A tyrosine on one of the target's strands stood at the heart of this site, where the starting minibinder met it with side-chain packing and hydrogen bonds alike. The target was a PqqD family protein from Acidobacteriota, possibly a single domain of it, and the binder had 83 residues. All structures and binding effects described here were computed, and none was measured.

Target sequence: MRENQIAPETMICRSEALLFNNLGNDIVMMDIEQGSYYGLEGTAARIWEFTEAPVTVGSLCDRLMSEYEVSPEQCRQEVAVFLDDLLSRKIVQIVDQTKS

Starting binder sequence: QNSKIIIILKLLLRRFGGKGSFIYYIYEMKPEELLEKFRRKAKRKGNKMLYTLISEAMRAIEENDEDDEEEIMLIIMAKFRLQ

Computed backbone of the complex, before any changes:
């Protein structure tokens, strides 16, 4: 049900099983549960900064369009792909929302 | 070797996307790579004690002690998070 729905109102938050640190412009991460280590560079690291508090997909795209030269359609598509990757790795999770 | 090929392909896709293009990527790294990044940060900050601790952690991991690896990595990540 929630599997393929990356709607603008979808709210994302960071997984609590992650430790992370800034190294210059990059983010490095450790997944305590799976013993995996990741790096985020470039725009991916910037997106991570925007998830410091729970944030909707729409808000992410708005922030990115204010900082990068990207069309709304491209932003939504690339953000959705990136978030699907993070969800599949359990780096972020979808926050249960009150139904509207 | 396959990991390097994947990383190279991702870099090529980023470059092919053109200058000023929106670029997204995440990559996995080995614990040795992560520790080296932290060791460089410790050196840059002049933290000789942490530099030595991380060097010892890298040696312990080289000896293929997986129980020590997870605990060591957890400690290192926590110490650097406190900034």

That tyrosine was the target's Y37. A binder strand ran along the target's Y37 to E41, while two binder helices covered a greasy patch around the target's L19, L23, V28 and M30. Every substitution below was in the binder, and every design was built on and compared with the baseline, the best design up to that point, initially the starting sequence.

The first design tried F to W at position 22, E to Y at 28 and M to V at 29; predicted binding dropped. The binder's F22 had nestled among the target's T43, L64, Y68 and V70, and its E28 had formed a salt bridge with the target's R89. Tryptophan needs more room and tyrosine lacks the charge, but no reliable pose emerged to show whether either mattered.

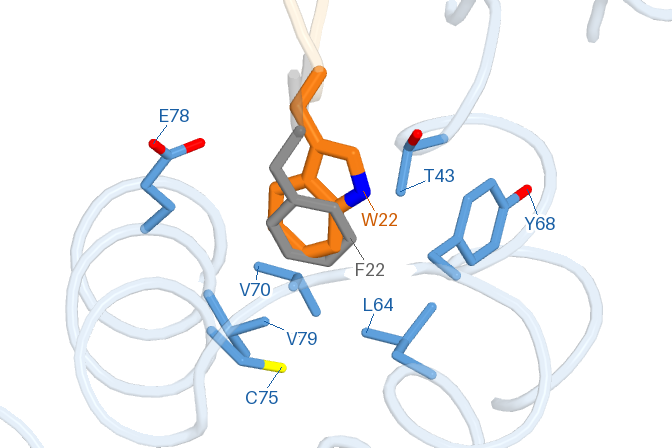
F to W at binder position 22 near the target's T43, L64, Y68 and V70, with the old side chain gray, the new one orange and target residues blue. Only one of the repeated predictions is pictured each time, with dashes for its possible hydrogen bonds; the text follows the consensus of the predictions, so the two can differ.

With Y to W at position 24, Y to A at 25 and K to E at 30, the binder was predicted to grip more loosely than the baseline. Its Y24 had lain against the target's T43, I47 and F82, and its Y25 against E41. Enlarging one ring and removing the other may have spoiled the fit, though the new complex was too uncertain to tell.

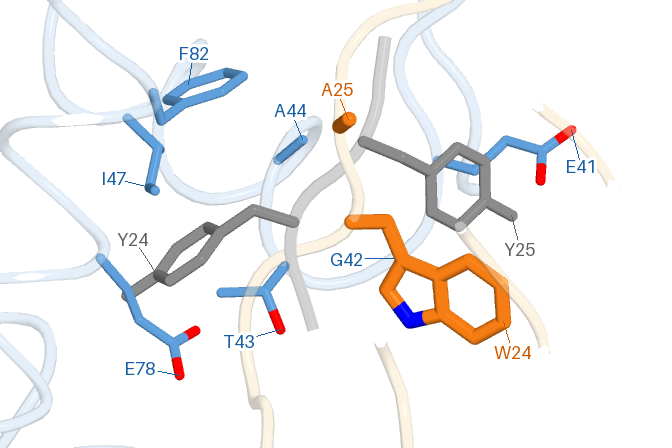
Y to W at position 24 and Y to A at 25, with the target's E41, T43, I47 and F82.

The computed effect of E to D at position 28 and P to D at 31 was a reduction in binding. Aspartate kept the charge but had less reach toward the target's R89, and position 31 now offered a carboxylate where proline had rested on the target's Y37. These remained possible causes, since the binder could not be placed with confidence.

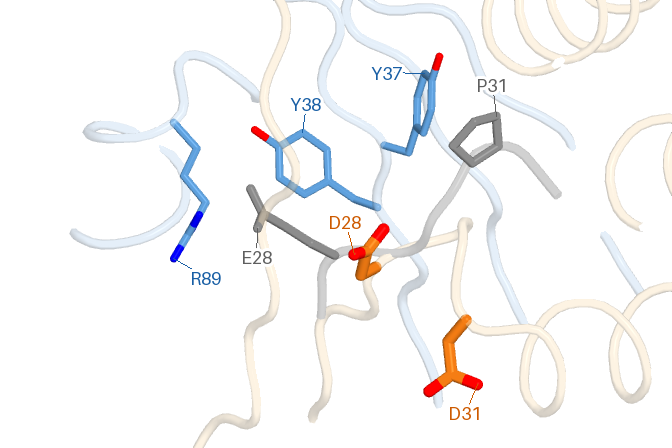
E to D at position 28 and P to D at 31, with the target's Y37, Y38 and R89.

Next came M to L at position 29, M to I at 73 and F to M at 80, and modelled binding fell. Both original methionines had touched the target's Y37, while the binder's F80 only grazed N21. All three positions stayed hydrophobic, and without a trustworthy pose the loss went unexplained.

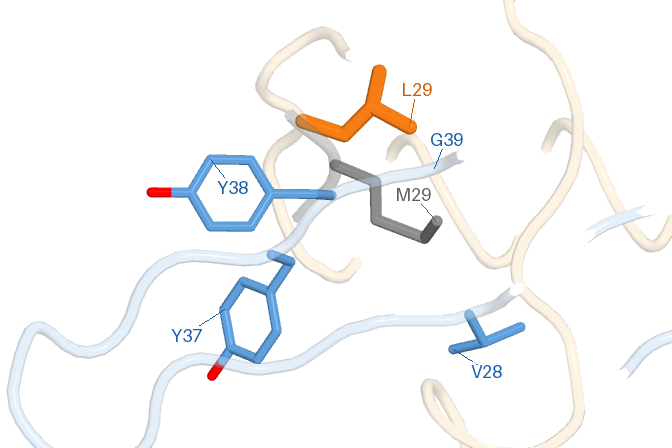
M to L at position 29, with the target's V28, Y37, Y38 and G39.

Once I to Q at position 23, E to W at 28, K to S at 37 and R to F at 81 were made, the expected grip loosened. Tryptophan could not keep the salt bridge to the target's R89, and serine was probably too short to reach its L23 as lysine had. The binding geometry was unresolved.

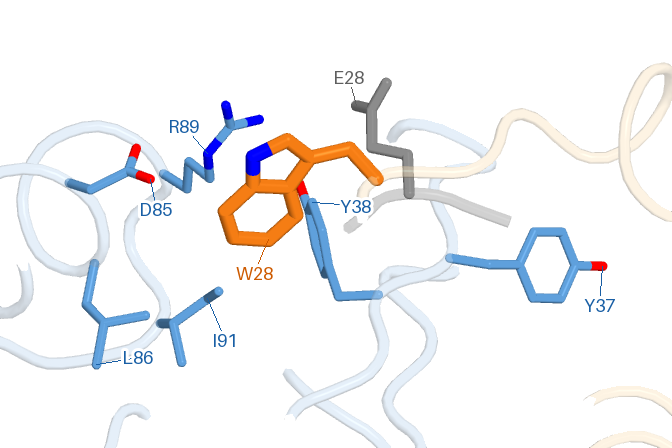
E to W at position 28, with the target's Y38, D85, L86 and R89.

The effect of R to G at position 14, Y to W at 24, E to W at 28 and R to Q at 81 was a reduction in predicted binding. Neither arginine had engaged the target much, which cast suspicion on the two bulky tryptophans in the binder's strand. No dependable pose was available to check this.

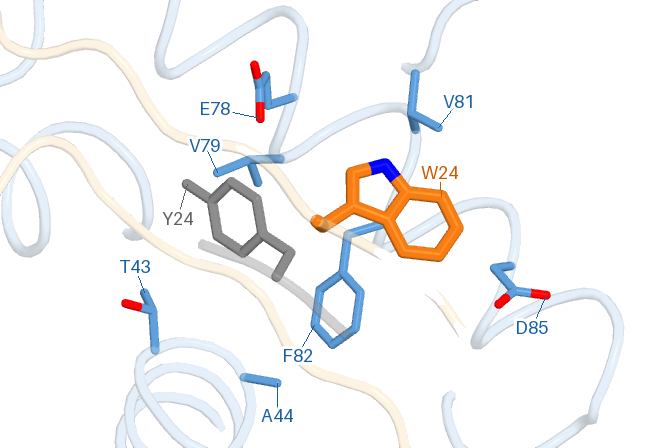
Y to W at position 24, with the target's T43, E78, V79 and F82.

Another design tried Y to F at position 27, K to Q at 37 and A to L at 78; computed binding declined. The binder's Y27 had packed against the target's G39 and E41 and hydrogen-bonded to E41. Phenylalanine has no hydroxyl to offer that carboxylate, a plausible cost, although the new arrangement was uncertain.

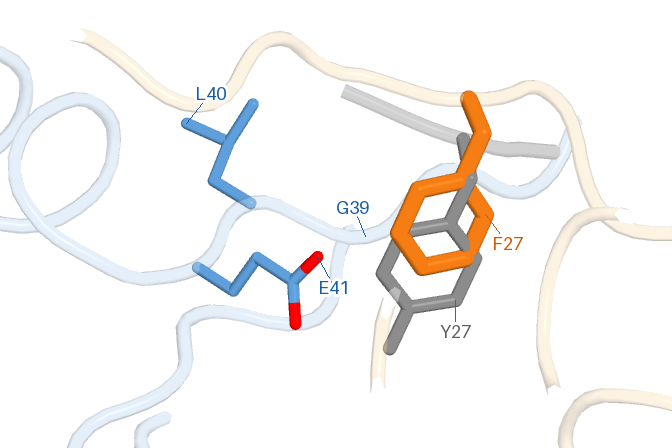
Y to F at position 27, with the target's G39, L40 and E41.

With Y to S at position 25, Y to N at 27, L to K at 34 and K to Y at 41, the predicted hold was weaker than the baseline's. Two rings that had covered the target's E41 were gone, a charge replaced the leucine on its V28 and Y37, and the lysine that bonded to its N21 was lost. No convincing pose formed, and no single cause could be picked out.

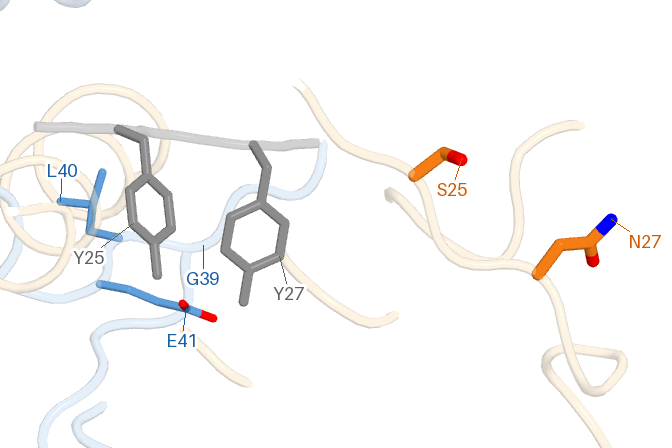
Y to N at position 27 and Y to S at 25, laid onto the earlier pose, with the target's G39, L40 and E41.

The modelled effect of Y to F at position 27 and L to Y at 74 was reduced binding, again with no settled pose. The hydroxyl at 27 was missing once more, and a large ring replaced the leucine that had met the target's I32. The repetition hinted that the hydroxyl mattered, without isolating it.

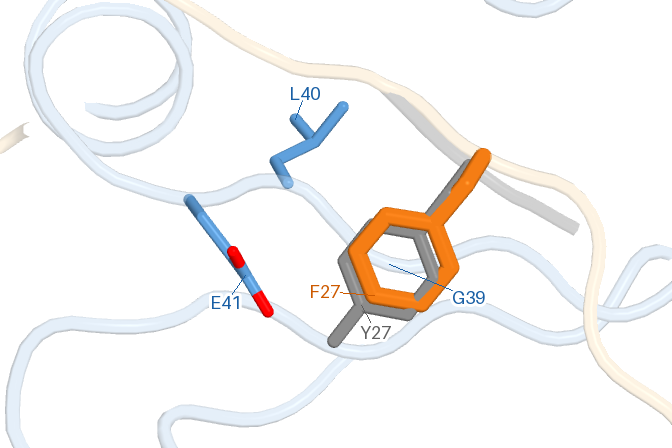
Y to F at position 27, shown with the target's G39, L40 and E41.

The next design tried L to P at position 9, L to R at 12 and F to L at 38; predicted binding rose sharply, and this became the baseline. Positions 9 and 12 made no lasting target contact before or after. The binder's F38 had touched the target's N21, L23 and V28, whereas leucine touched only L23, and the binder's R81 gained a hydrogen bond involving the backbone at the target's N21. A smaller side chain may have let the helices settle better, though the loop substitutions could also have contributed.

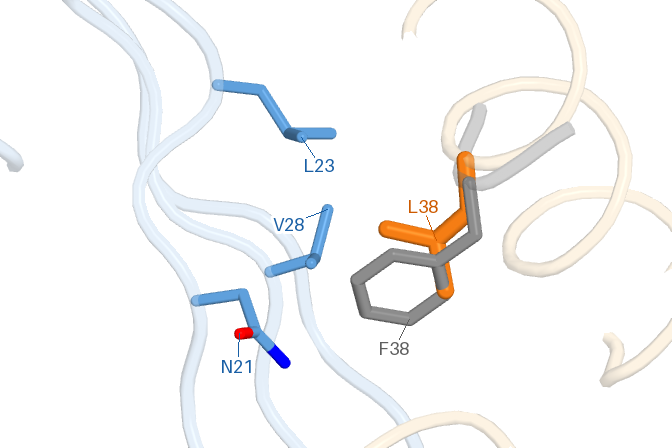
F to L at position 38, with the target's N21, L23 and V28.

Once R to Y at position 14, F to H at 16, Y to V at 25 and L to F at 38 were made, the binder was expected to grip far more loosely. In the baseline, its F16 had leaned on the target's Y68 and its Y25 on E41. Both residues were replaced and the bulkier ring returned at 38, but the pose was too doubtful to separate these effects.

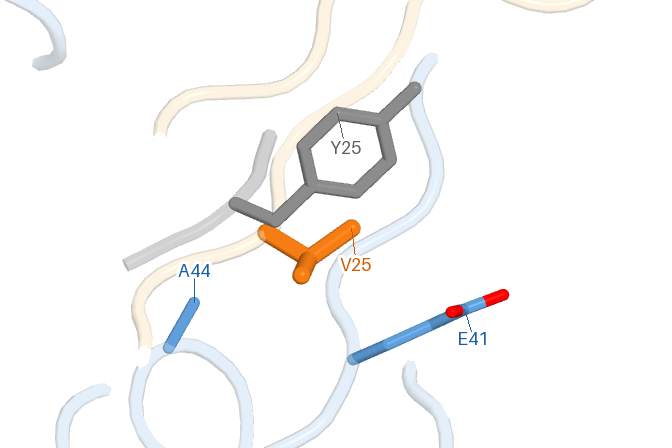
Y to V at position 25, with the target's E41 and A44.

The effect of R to K at position 14 and A to I at 78 was an improvement in computed binding, and both were carried forward. Neither arginine nor lysine at 14 held a stable contact. Isoleucine reached the target's L19, which alanine had not, so added hydrophobic packing was the likelier explanation.

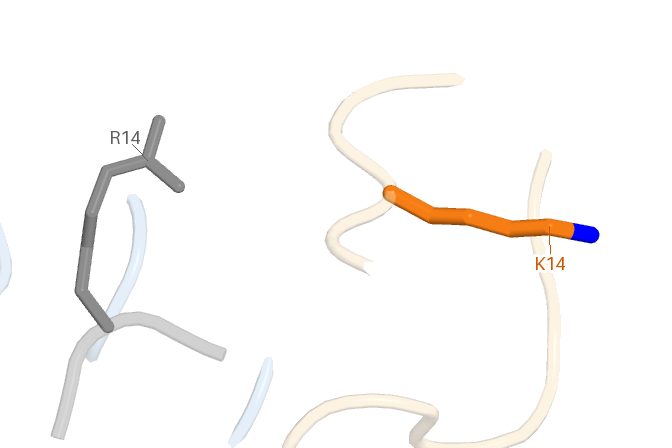
R to K at position 14, with the old binder laid onto the new pose and no target residue close enough to draw.

A further design tried I to V at position 8, F to K at 16, M to L at 29 and L to V at 74; modelled binding rose, giving a new baseline with a shifted pose. The binder's L29 kept the backbone bond to the target's Y37 and exchanged contact with V28 for G39. Its V74 stayed on the target's L19 and M30 but left I32, while V8 made no steady contact.

The binder's early loop also settled onto the target: K16 met S66 and E67, L11 met E78, and L13 met Y68 and V70. That broader interface may explain the gain. Leucine at 29 had earlier appeared in a design predicted to be weaker, so it could not take the credit alone.

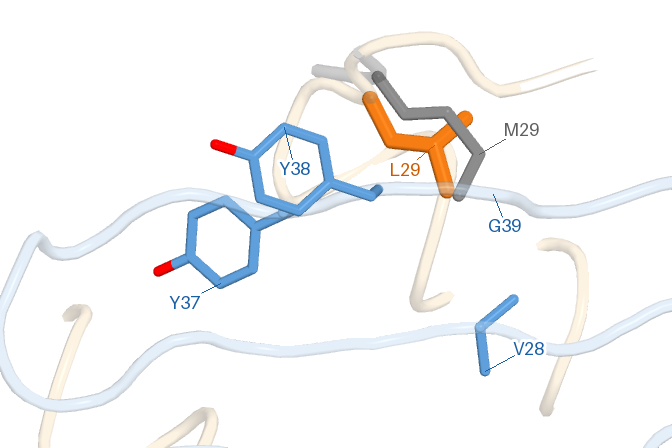
M to L at position 29, with the target's V28, Y37, Y38 and G39.

With Y to H at position 25, L to M at 29, L to F at 38 and F to Y at 80, the predicted grip was far looser. Histidine lost the backbone pairing with the target's E41, methionine lost G39, phenylalanine traded L23 for N21, and tyrosine traded packing on N21 and L23 for a hydrogen bond at N21. The pose moved, and the binder's L11 and L13 lost contacts, suggesting disruption across the interface.

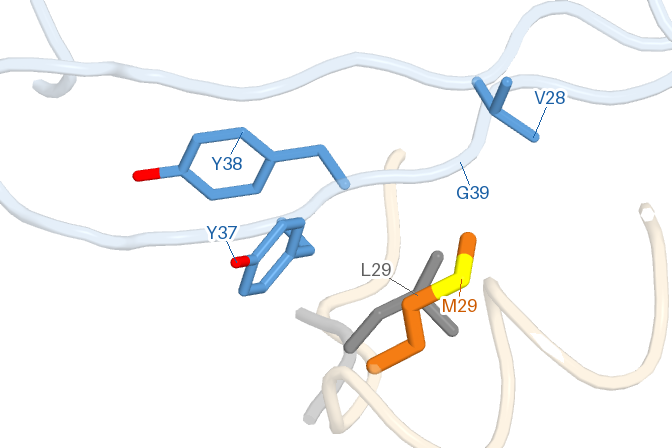
L to M at position 29, with the target's V28, Y37, Y38 and G39.

The computed effect of Y to W at position 24, Y to N at 25, L to I at 38 and E to Q at 69 was a large reduction in binding. Tryptophan actually touched more of the target, including I47, L64 and F82, and asparagine kept the backbone pairing with E41. However, isoleucine only brushed the target's L23, glutamine lost the hydrogen bond to its Y37, and the binder's K37 lost a salt bridge to D26. Extra packing in one place apparently did not offset the losses elsewhere.

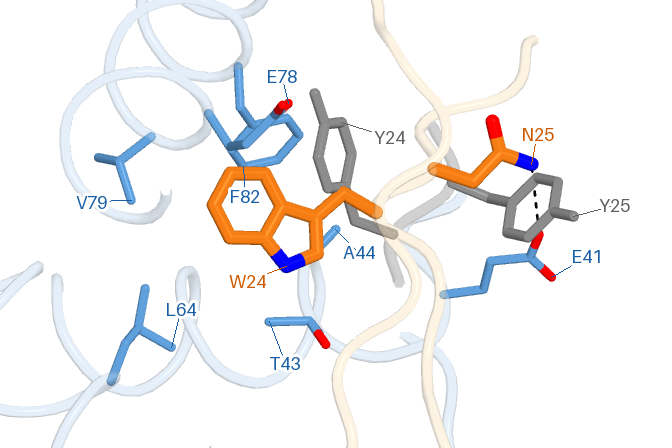
Y to W at position 24 and Y to N at 25, with the target's E41, T43, L64 and F82.

Then came L to K at position 13, K to E at 30 and R to Y at 81; predicted binding dropped steeply. The binder's L13 had sat among the target's T43, Y68 and V70, but lysine kept only Y68, and neighboring loop residues lost contacts too. Position 30 stayed clear of the target and position 81 kept its bond to N21, so a charge in a hydrophobic niche was the leading suspect.

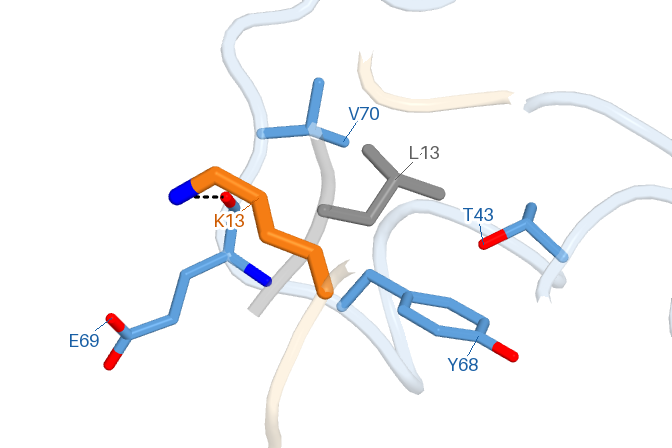
L to K at position 13, with the target's T43, Y68, E69 and V70.

Once L to R at position 11, L to I at 13, K to Q at 16 and R to V at 81 were made, the modelled grip was much looser. Arginine formed a salt bridge with the target's E78, but I13 and Q16 in the binder lost their contacts and V81 lost the bond to N21. Isoleucine's failure to reach the niche suggested that shape mattered at 13, as well as hydrophobicity.

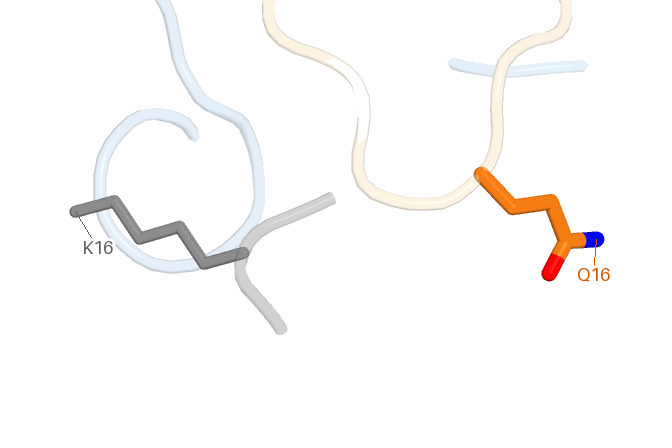
K to Q at position 16, with the old binder laid onto the new pose and no target residue close enough to draw.

The effect of I to A at position 6 and R to Y at 81 on predicted binding was neutral, and the baseline stayed. Position 6 had no persistent contact, and tyrosine preserved the backbone hydrogen bond with the target's N21. This tolerance made Y81 an unlikely cause of the earlier drop that accompanied lysine at 13.

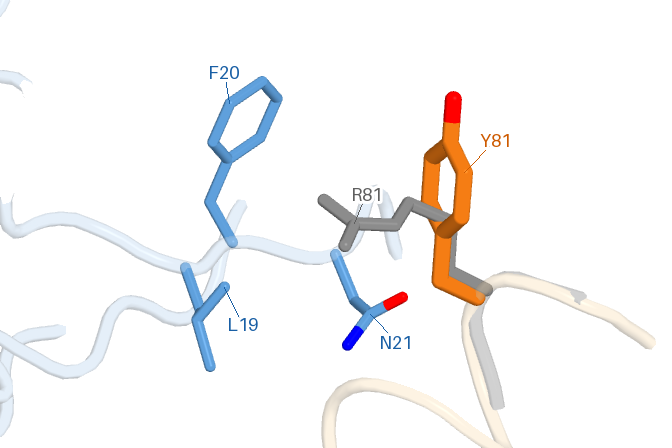
R to Y at position 81, with the target's L19, F20 and N21.

Another design tried K to E at position 16 and I to Q at 23; computed binding held about steady, and neither was kept. Position 16 left the target's S66 and E67, and position 23 lost its backbone bond to T43. The pose shifted, shedding further loop contacts while the binder's Y25 gained the target's A44. The contacts did not explain why so much change cost so little.

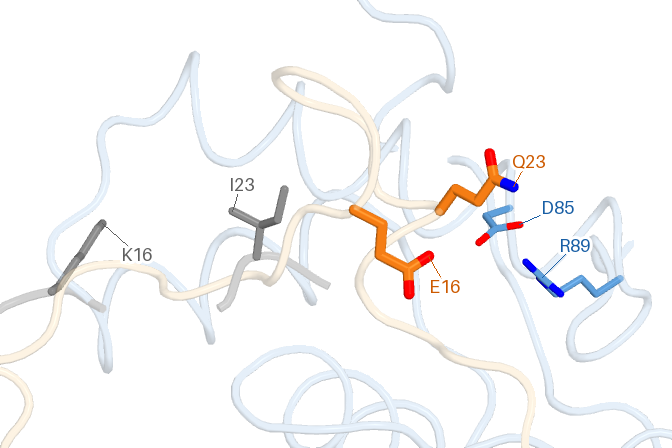
K to E at position 16 and I to Q at 23, with the old binder laid onto the new pose and the target's D85 and R89 drawn.

The best design overall was therefore the baseline established by the substitutions at 8, 16, 29 and 74. Relative to the start it carried V8, P9, R12, K14, K16, L29, L38, V74 and I78, with a confidently modelled interface and far better predicted binding.

Final binder sequence: QNSKIIIVPKLRLKRKGGKGSFIYYIYELKPEELLEKLRRKAKRKGNKMLYTLISEAMRAIEENDEDDEEEIMVIIMIKFRLQ

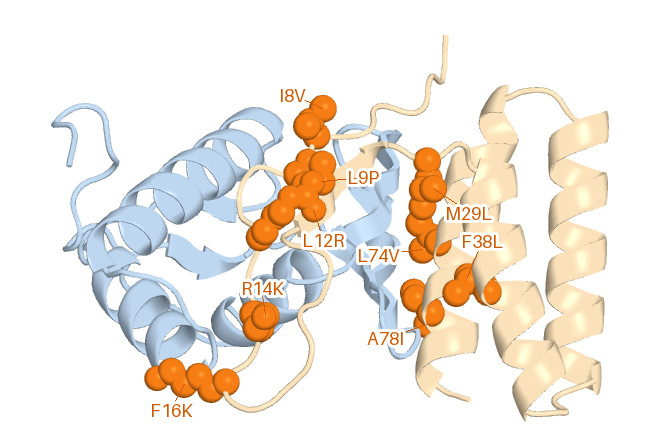
The whole final complex, with the target pale blue, the binder pale orange and side chains that differ from the start as orange spheres.

Taken together, the predictions favored a binder strand paired with the target's Y37, G39 and E41, with tyrosines at binder positions 24, 25 and 27 and a glutamate at 28 long enough to reach the target's R89. They favored surrounding the target's Y37 with the binder's nonpolar L29, P31, L34 and M73, plus a hydrogen bond from its E69. Over the target's L19, L23, V28 and M30, the preferred designs used aliphatic side chains such as L38, V74 and M77. Leucine at 13 suited the niche by the target's Y68 and V70, while positions 16 and 81 tolerated some variation.

The predictions argued against tryptophan at 24 or 28, losing the hydroxyl at 27, phenylalanine or isoleucine at 38, and lysine or isoleucine at 13. Because substitutions always came in groups, these preferences were inferences from computed patterns rather than isolated effects.